Engineer: The target is a bacterial PadR family transcriptional regulator: MPKVTISKPRSFGNVEKFIEPCILLLLSKDSSHGYGLMDGLGKHCGHNVDIGNLYRTLRKMEKNKWIVSDWQKNKIGPDKRTYKISPNGVTILHEAASSLKTAQRLLSRFRNGYNRIYDNGVTV

The starting binder is a nanobody: QVQLQESGGGLVQAGGSLRLSCAASGRTSDFIFMGWYRQAPGKERELVATIYSDGTELYADSVRGRFTIARDNAKNTVYLQMNSLNPEDTAVYYCNALDRARGGTPLRPYWGQGTQVTVSS

Predicted structure:
Amino acid sequence: MPKVTISKPRSFGNVEKFIEPCILLLLSKDSSHGYGLMDGLGKHCGHNVDIGNLYRTLRKMEKNKWIVSDWQKNKIGPDKRTYKISPNGVTILHEAASSLKTAQRLLSRFRNGYNRIYDNGVTV
Amino acid sequence: QVQLQESGGGLVQAGGSLRLSCAASGRTSDFIFMGWYRQAPGKERELVATIYSDGTELYADSVRGRFTIARDNAKNTVYLQMNSLNPEDTAVYYCNALDRARGGTPLRPYWGQGTQVTVSS
């Protein structure tokens, strides 16, 4: 009875889960459509997200009322779904920024403690 | 610094109408959105309506069809036309606005001081 165990490296402090705050940050500057958000996530937040996962995330965020969308009436070409930050989304963005500041401080304390004990010779 | 000043509140009989105004003064800004919240005694502040710079309008379900939001960009003013008012609309109404981020300026909503709306039966 062979059991295939797919092993992933354990990730502590999973930064990939901050995609939603990055979407809110991008939309706080201007509205965008899905492909614009995918490009912005890569360029400004370092997130490599496929378009299917992005749309699932956007749907979740819209269900939570953090963002809204509308089919933009285009004069030329097909209509596009345009996303905008909502007033509730602004509240969530600021809460995420505060939480991330706290997480940054805690990560620094851990890394300093580790280096003090094991003296790897690398300081960042 | 932006300041928001509400006006137009007051006492009105059920079924009546009021129009609220909110003028932004100080540094002129390109607001991402302007809008209205309200807070009844003993309740949490709730969203009423929001209008975005591209003209998109959002409404709470409780006011959809009765309230209309509009903005006059030349005057940096947002209006809330409130029709078919009922006593449940009694609250302090607060204007808010979100300015676009600029160097050194935090991305924070601005809030007015509030204007009382009272709907009597």

How does it sit?

Analyst: All structures and binding outcomes here are computed, not measured. Numbering runs sequentially along each chain, without an antibody scheme. The binder's CDR2 lies against target strand residues V68, K84 and I85, while CDR1, CDR3 and framework Y37 gather around the target helix carrying P87, V90 and H94. CDR3 also reaches target K29.

Engineer: Take Y52->L, T56->I and L107->M. Y52 and T56 lie against target K84, Y52 hydrogen-bonds to I85's backbone, and L107's backbone bonds to H94. Affinity-enhancing or affinity-reducing?

Analyst: Expected to be reducing. No reliable pose emerges. Leucine cannot supply tyrosine's hydrogen bond, which may contribute.

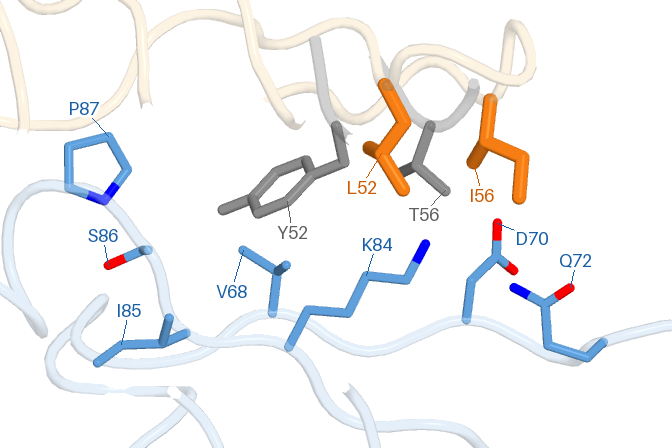
Y52->L and T56->I near target K84 and I85, with old side chains gray, new ones orange and target residues blue. Only one of the repeated predictions is pictured each time, with dashes for its possible hydrogen bonds; the text goes by what most predictions agree on, which may be fewer bonds.

Engineer: F33->V, Y52->N and D54->S? F33 covers target S86, P87 and V90, Y52 meets K84 and I85, and D54 salt-bridges K84. Up, down or flat?

Analyst: Predicted down, with placement uncertain. Removing two rings and a charge pair probably leaves too little grip.

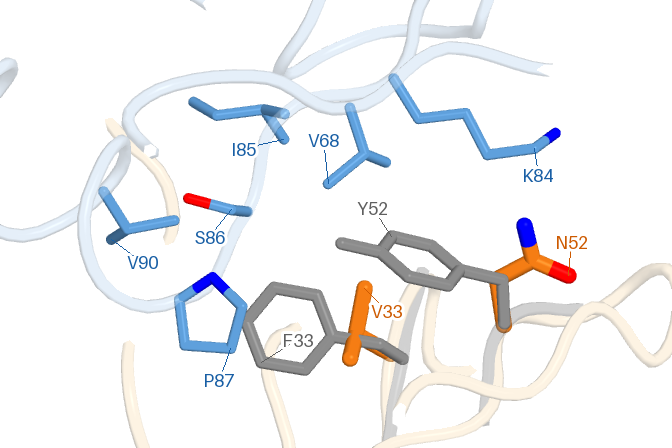
F33->V and Y52->N, overlaid on the earlier pose, near target K84 and P87.

Engineer: Were the binder to carry E57->L, L107->I and P109->F, how would it fare? E57 has no stable contact, L107 bonds to target H94, and P109 touches V90.

Analyst: Likely better, so this becomes the running best. I107 meets target S28 and K29, F109 covers P87 and V90, and L57 stays unengaged. In the framework, Y37 gains a bond to target N88's backbone and L47 reaches P87. The ring plausibly buries more nonpolar surface, though no replacement is isolated.

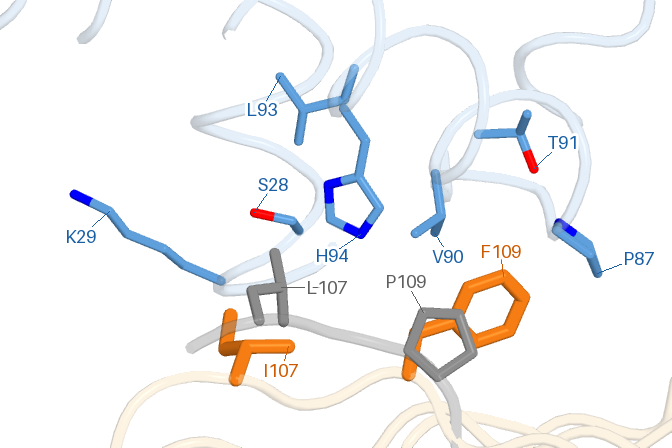
P109->F and L107->I near target K29, P87 and V90.

Engineer: Is affinity enhanced or reduced by F33->I, D54->S and F109->I? Both rings contact target P87 and V90, and D54 pairs with K84.

Analyst: Expected to be greatly reduced, with no dependable pose. Isoleucines may cover that patch less fully, and the salt bridge goes too.

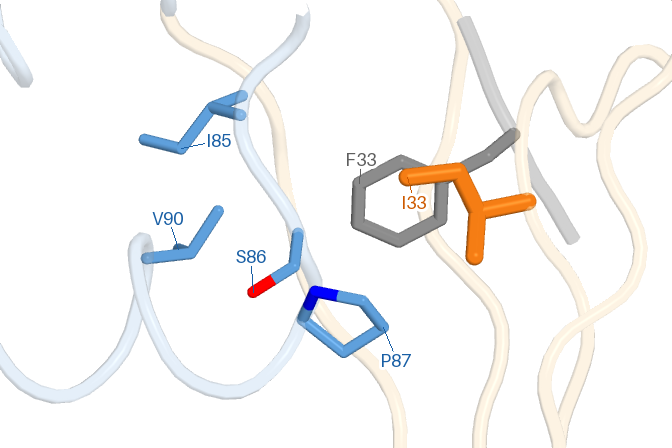
F33->I near target S86, P87 and V90.

Engineer: I32 grazes target S28, and F109 rests on P87 and V90. After I32->R and F109->Q, up, down or flat?

Analyst: Predicted up, and both carry forward. R32 hydrogen-bonds to the backbones of target L27 and S28 and touches D30, while Q109 bonds to H94. Binder T56 gains a bond to K84 and A101 meets K29, though F33 leaves S86. Arginine seems suited to the carbonyls at this helix end, but glutamine may share the credit.

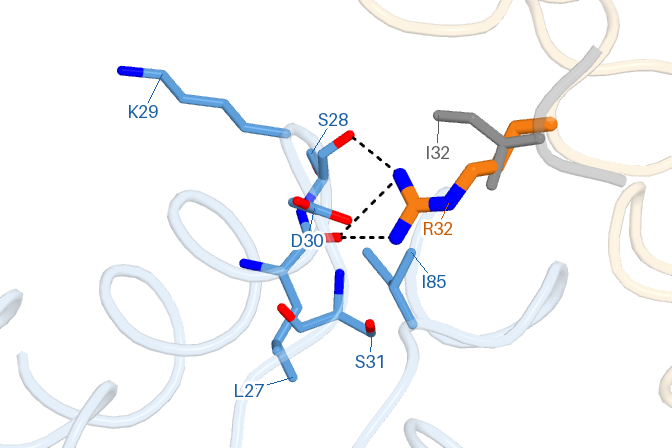
I32->R near target L27, S28 and D30.

Engineer: How would R32->L, F33->D and D54->E fare? R32 holds target L27, S28 and D30, F33 covers P87 and V90, and D54 pairs with K84.

Analyst: Likely far worse, without a credible pose. Leucine cannot make arginine's bonds, and aspartate beside a nonpolar patch is probably costly.

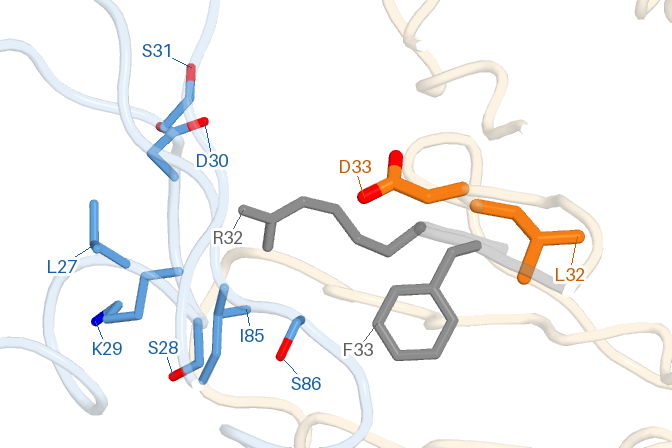
R32->L and F33->D near target L27, S28 and S86.

Engineer: In CDR2, Y52 meets target K84 and I85, T56 bonds to K84, and L58 touches V68. Are Y52->L, T56->A and L58->S enhancing or reducing?

Analyst: Expected to be strongly reducing. The pose is unresolved; three smaller side chains presumably loosen the hold on the strands.

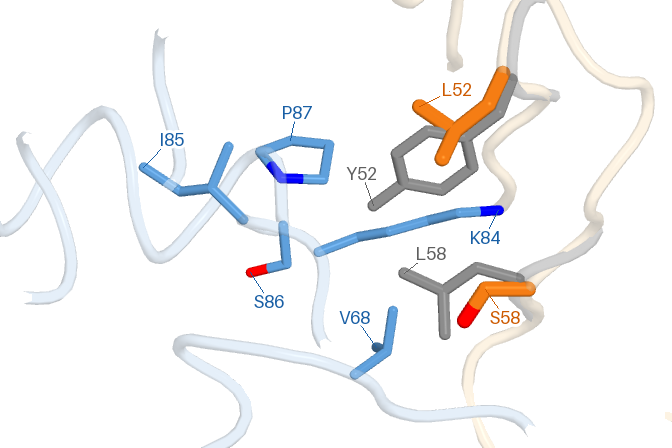
Y52->L and L58->S, overlaid on the earlier pose, near target V68 and K84.

Engineer: M34 has no lasting contact, T56 bonds to target K84, and Q109 to H94. With M34->I, T56->L and Q109->F, up, down or flat?

Analyst: Predicted up, giving a new running best. L56 lies against target D70 and K84, F109 covers P87 and V90 again, and I34 stays unengaged. Binder F33 regains S86, while L47 loses a contact with N88. Nonpolar burial may outweigh the two lost hydrogen bonds. Position 109 has now changed both ways in improving steps, so its own contribution is unclear.

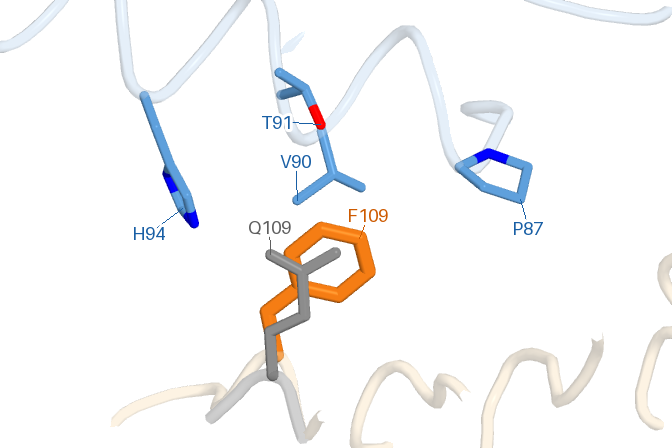
Q109->F near target P87, V90 and H94.

Engineer: How would the binder do with Y52->M, N96->S and I107->T? Y52 now spans target V68, K84 and I85, N96 brushes P87, and I107 touches K29.

Analyst: Likely far worse. M52 keeps only K84, S96 and T107 disengage, and binder Y37 loses P87. A new salt bridge from binder D61 to target K65 apparently cannot compensate for this thinner interface.

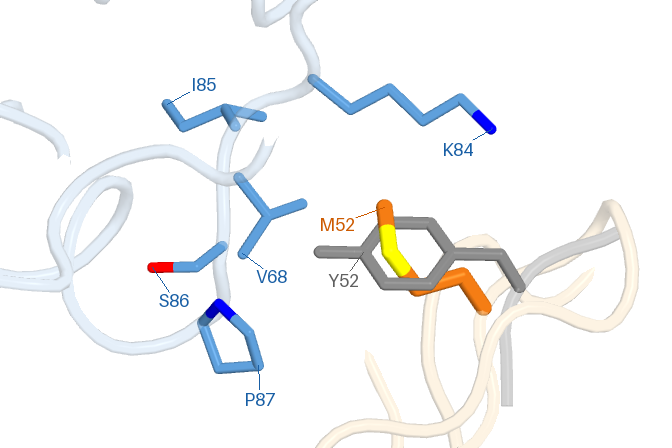
Y52->M near target V68, K84 and I85.

Engineer: T50->N, Y52->T and L98->I: enhancing or reducing? T50 touches target P87, Y52 the strands, and L98 V90.

Analyst: Expected to be sharply reducing, with no trustworthy placement. Threonine is probably too short to stand in for tyrosine.

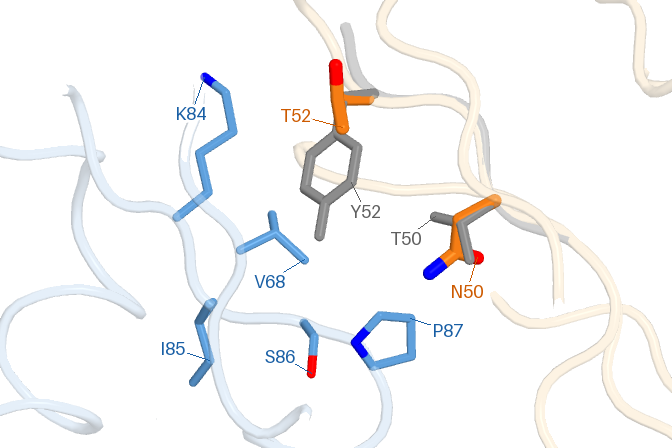
Y52->T and T50->N, overlaid on the earlier pose, near target I85 and P87.

Engineer: Neither F31 nor T105 consistently touches the target. After F31->L and T105->E, up, down or flat?

Analyst: Predicted flat, so neither is kept. The new residues also make no contact, which likely explains the indifference.

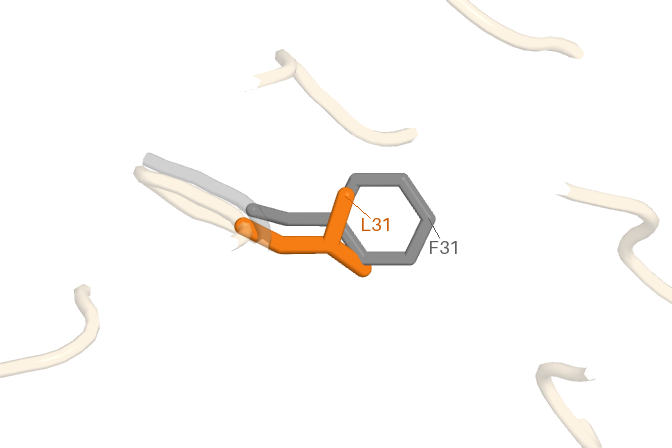
F31->L, with no target residue close enough to draw.

Engineer: D54 pairs with target K84, L98 touches V90, and A101 touches K29. How would D54->W, L98->I and A101->Q fare?

Analyst: Likely far worse. W54 lies against K84 without the charge pair, and Q101 leaves K29. I98 reaches both P87 and V90, but binder F33 loses V90 and Y37 its bond to P87. The missing salt bridge and disturbed fit could both matter.

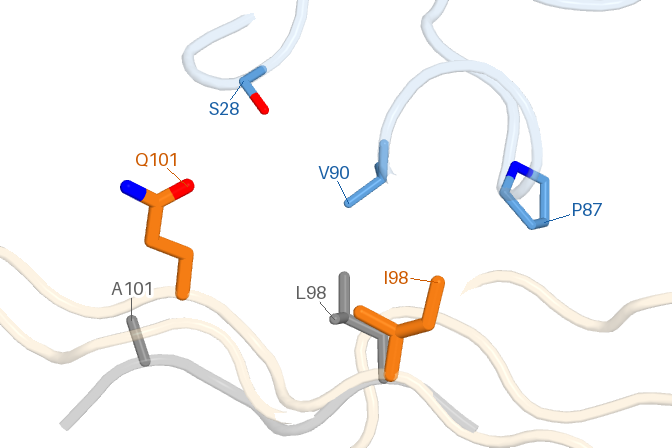
L98->I and A101->Q near target S28, P87 and V90, with the old binder overlaid on the new pose.

Engineer: Are D54->E, L98->S and F109->I enhancing or reducing? D54 pairs with target K84, L98 contacts V90, and F109 both P87 and V90.

Analyst: Expected to be reducing. E54 preserves the salt bridge, but S98 disengages, I109 keeps only V90, and binder R32 loses L27 and D30. Reduced nonpolar cover is a plausible cause.

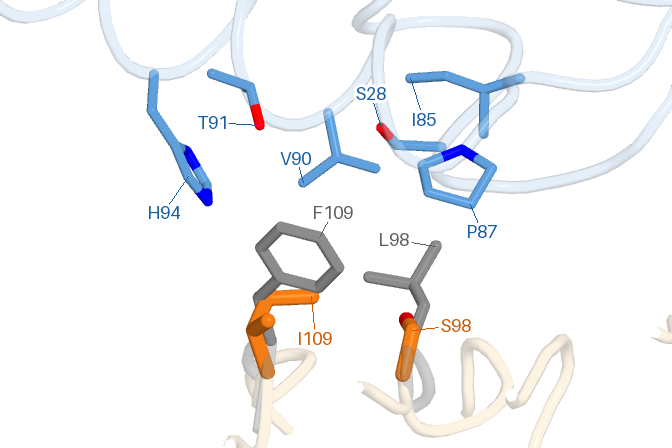
F109->I and L98->S near target P87 and V90.

Engineer: F33->I, T50->S and Y52->T: up, down or flat? F33 covers target S86, P87 and V90, T50 touches P87, and Y52 the strands.

Analyst: Predicted far down, and the pose is indeterminate. Losing both rings probably strips the center of the site.

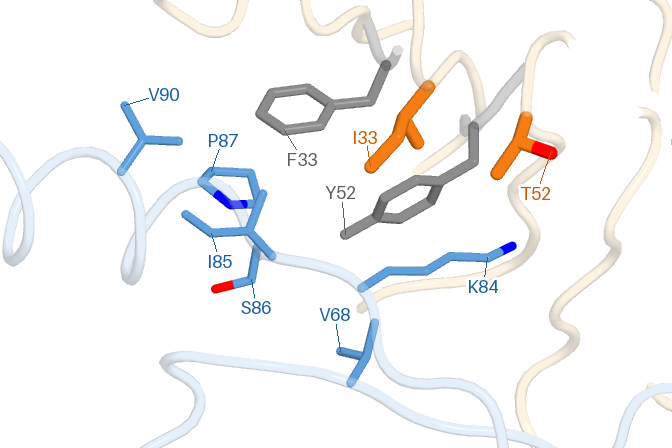
F33->I and Y52->T near target K84, P87 and V90.

Engineer: R100 initially bonded to target K29's backbone but now, like T105, has no regular contact. How would R100->K and T105->E fare?

Analyst: Likely on par, and the running best stands. Neither new residue engages, suggesting some tolerance at these positions.

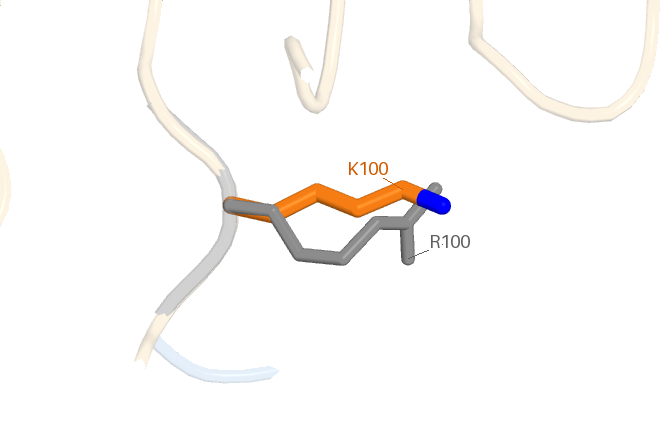
R100->K, with no target residue close enough to draw.

Engineer: Y52 spans the target's strands, I107 touches K29, and F109 covers P87 and V90. Are Y52->L, I107->E and F109->Y enhancing or reducing?

Analyst: Expected to be heavily reducing, with no convincing pose. Glutamate might have paired with K29, but losing Y52 could mask any benefit.

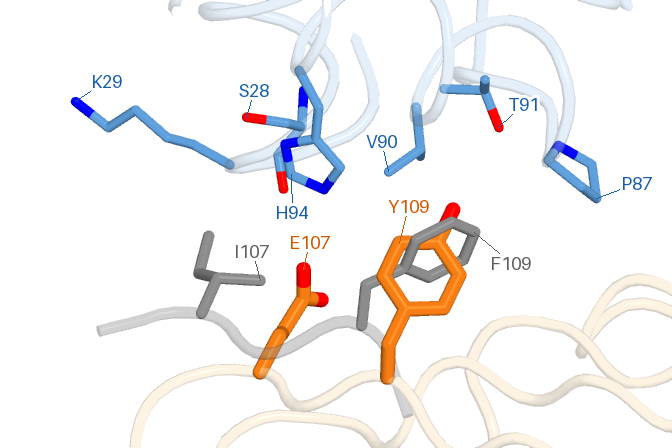
F109->Y and I107->E near target K29, P87 and V90.

Engineer: D54 salt-bridges target K84, and L56 lies against D70 and K84. After D54->G and L56->V, up, down or flat?

Analyst: Predicted far down. G54 makes no contact, and V56 only skims D70 and K84. The lysine seems to need a charge partner, cover along its chain, or both.

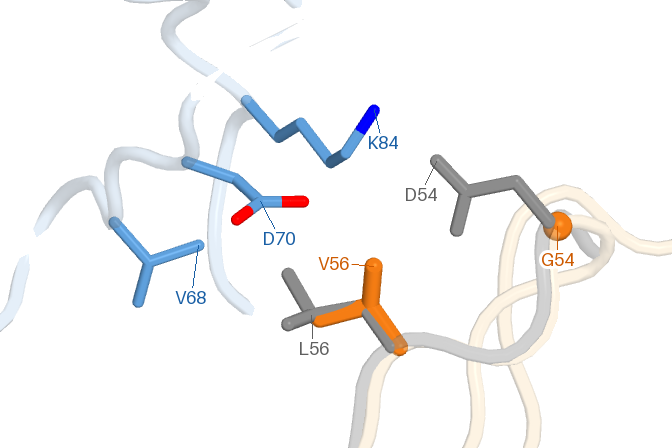
L56->V and D54->G near target D70 and K84.

Engineer: Which design is best overall, and what does this target want?

Analyst: The design from step eight, carrying I32->R, M34->I, T56->L, E57->L, L107->I and P109->F: QVQLQESGGGLVQAGGSLRLSCAASGRTSDFRFIGWYRQAPGKERELVATIYSDGLLLYADSVRGRFTIARDNAKNTVYLQMNSLNPEDTAVYYCNALDRARGGTPIRFYWGQGTQVTVSS

It is predicted to bind far better than the start, with moderate confidence in its interface.

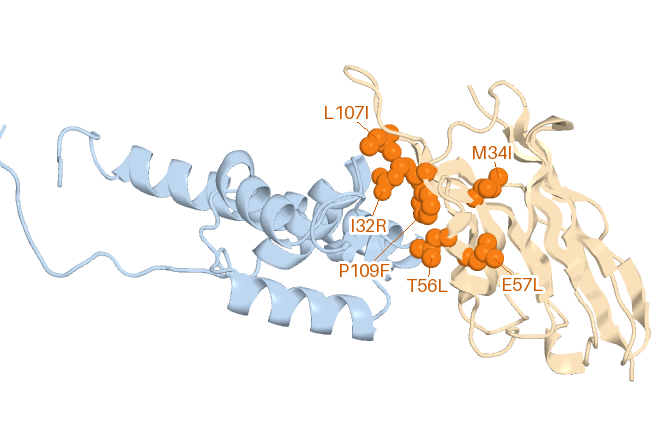
The whole final complex, target pale blue and binder pale orange, with side chains that differ from the start as orange spheres.

Analyst: The predictions favor mostly nonpolar cover over target P87 and V90, from binder F33, L98 and F109, supported by L47, T50 and a hydrogen-bonding Y37. Position 109 also accepts glutamine, which bonds to H94 instead.

On the target's strands, they favor tyrosine at binder 52 to reach I85's backbone, aspartate at 54 to pair with K84, and leucines at 56 and 58 against D70, K84 and V68. At the other helix, they favor arginine at 32 for the backbone of target L27 and S28, with A101 and I107 beside K29.

They argue against replacing F33, Y52 or D54, since every step that does so ranks lower, and against shrinking the nonpolar contacts. Replacements always come in groups, so each single-position preference remains an inference.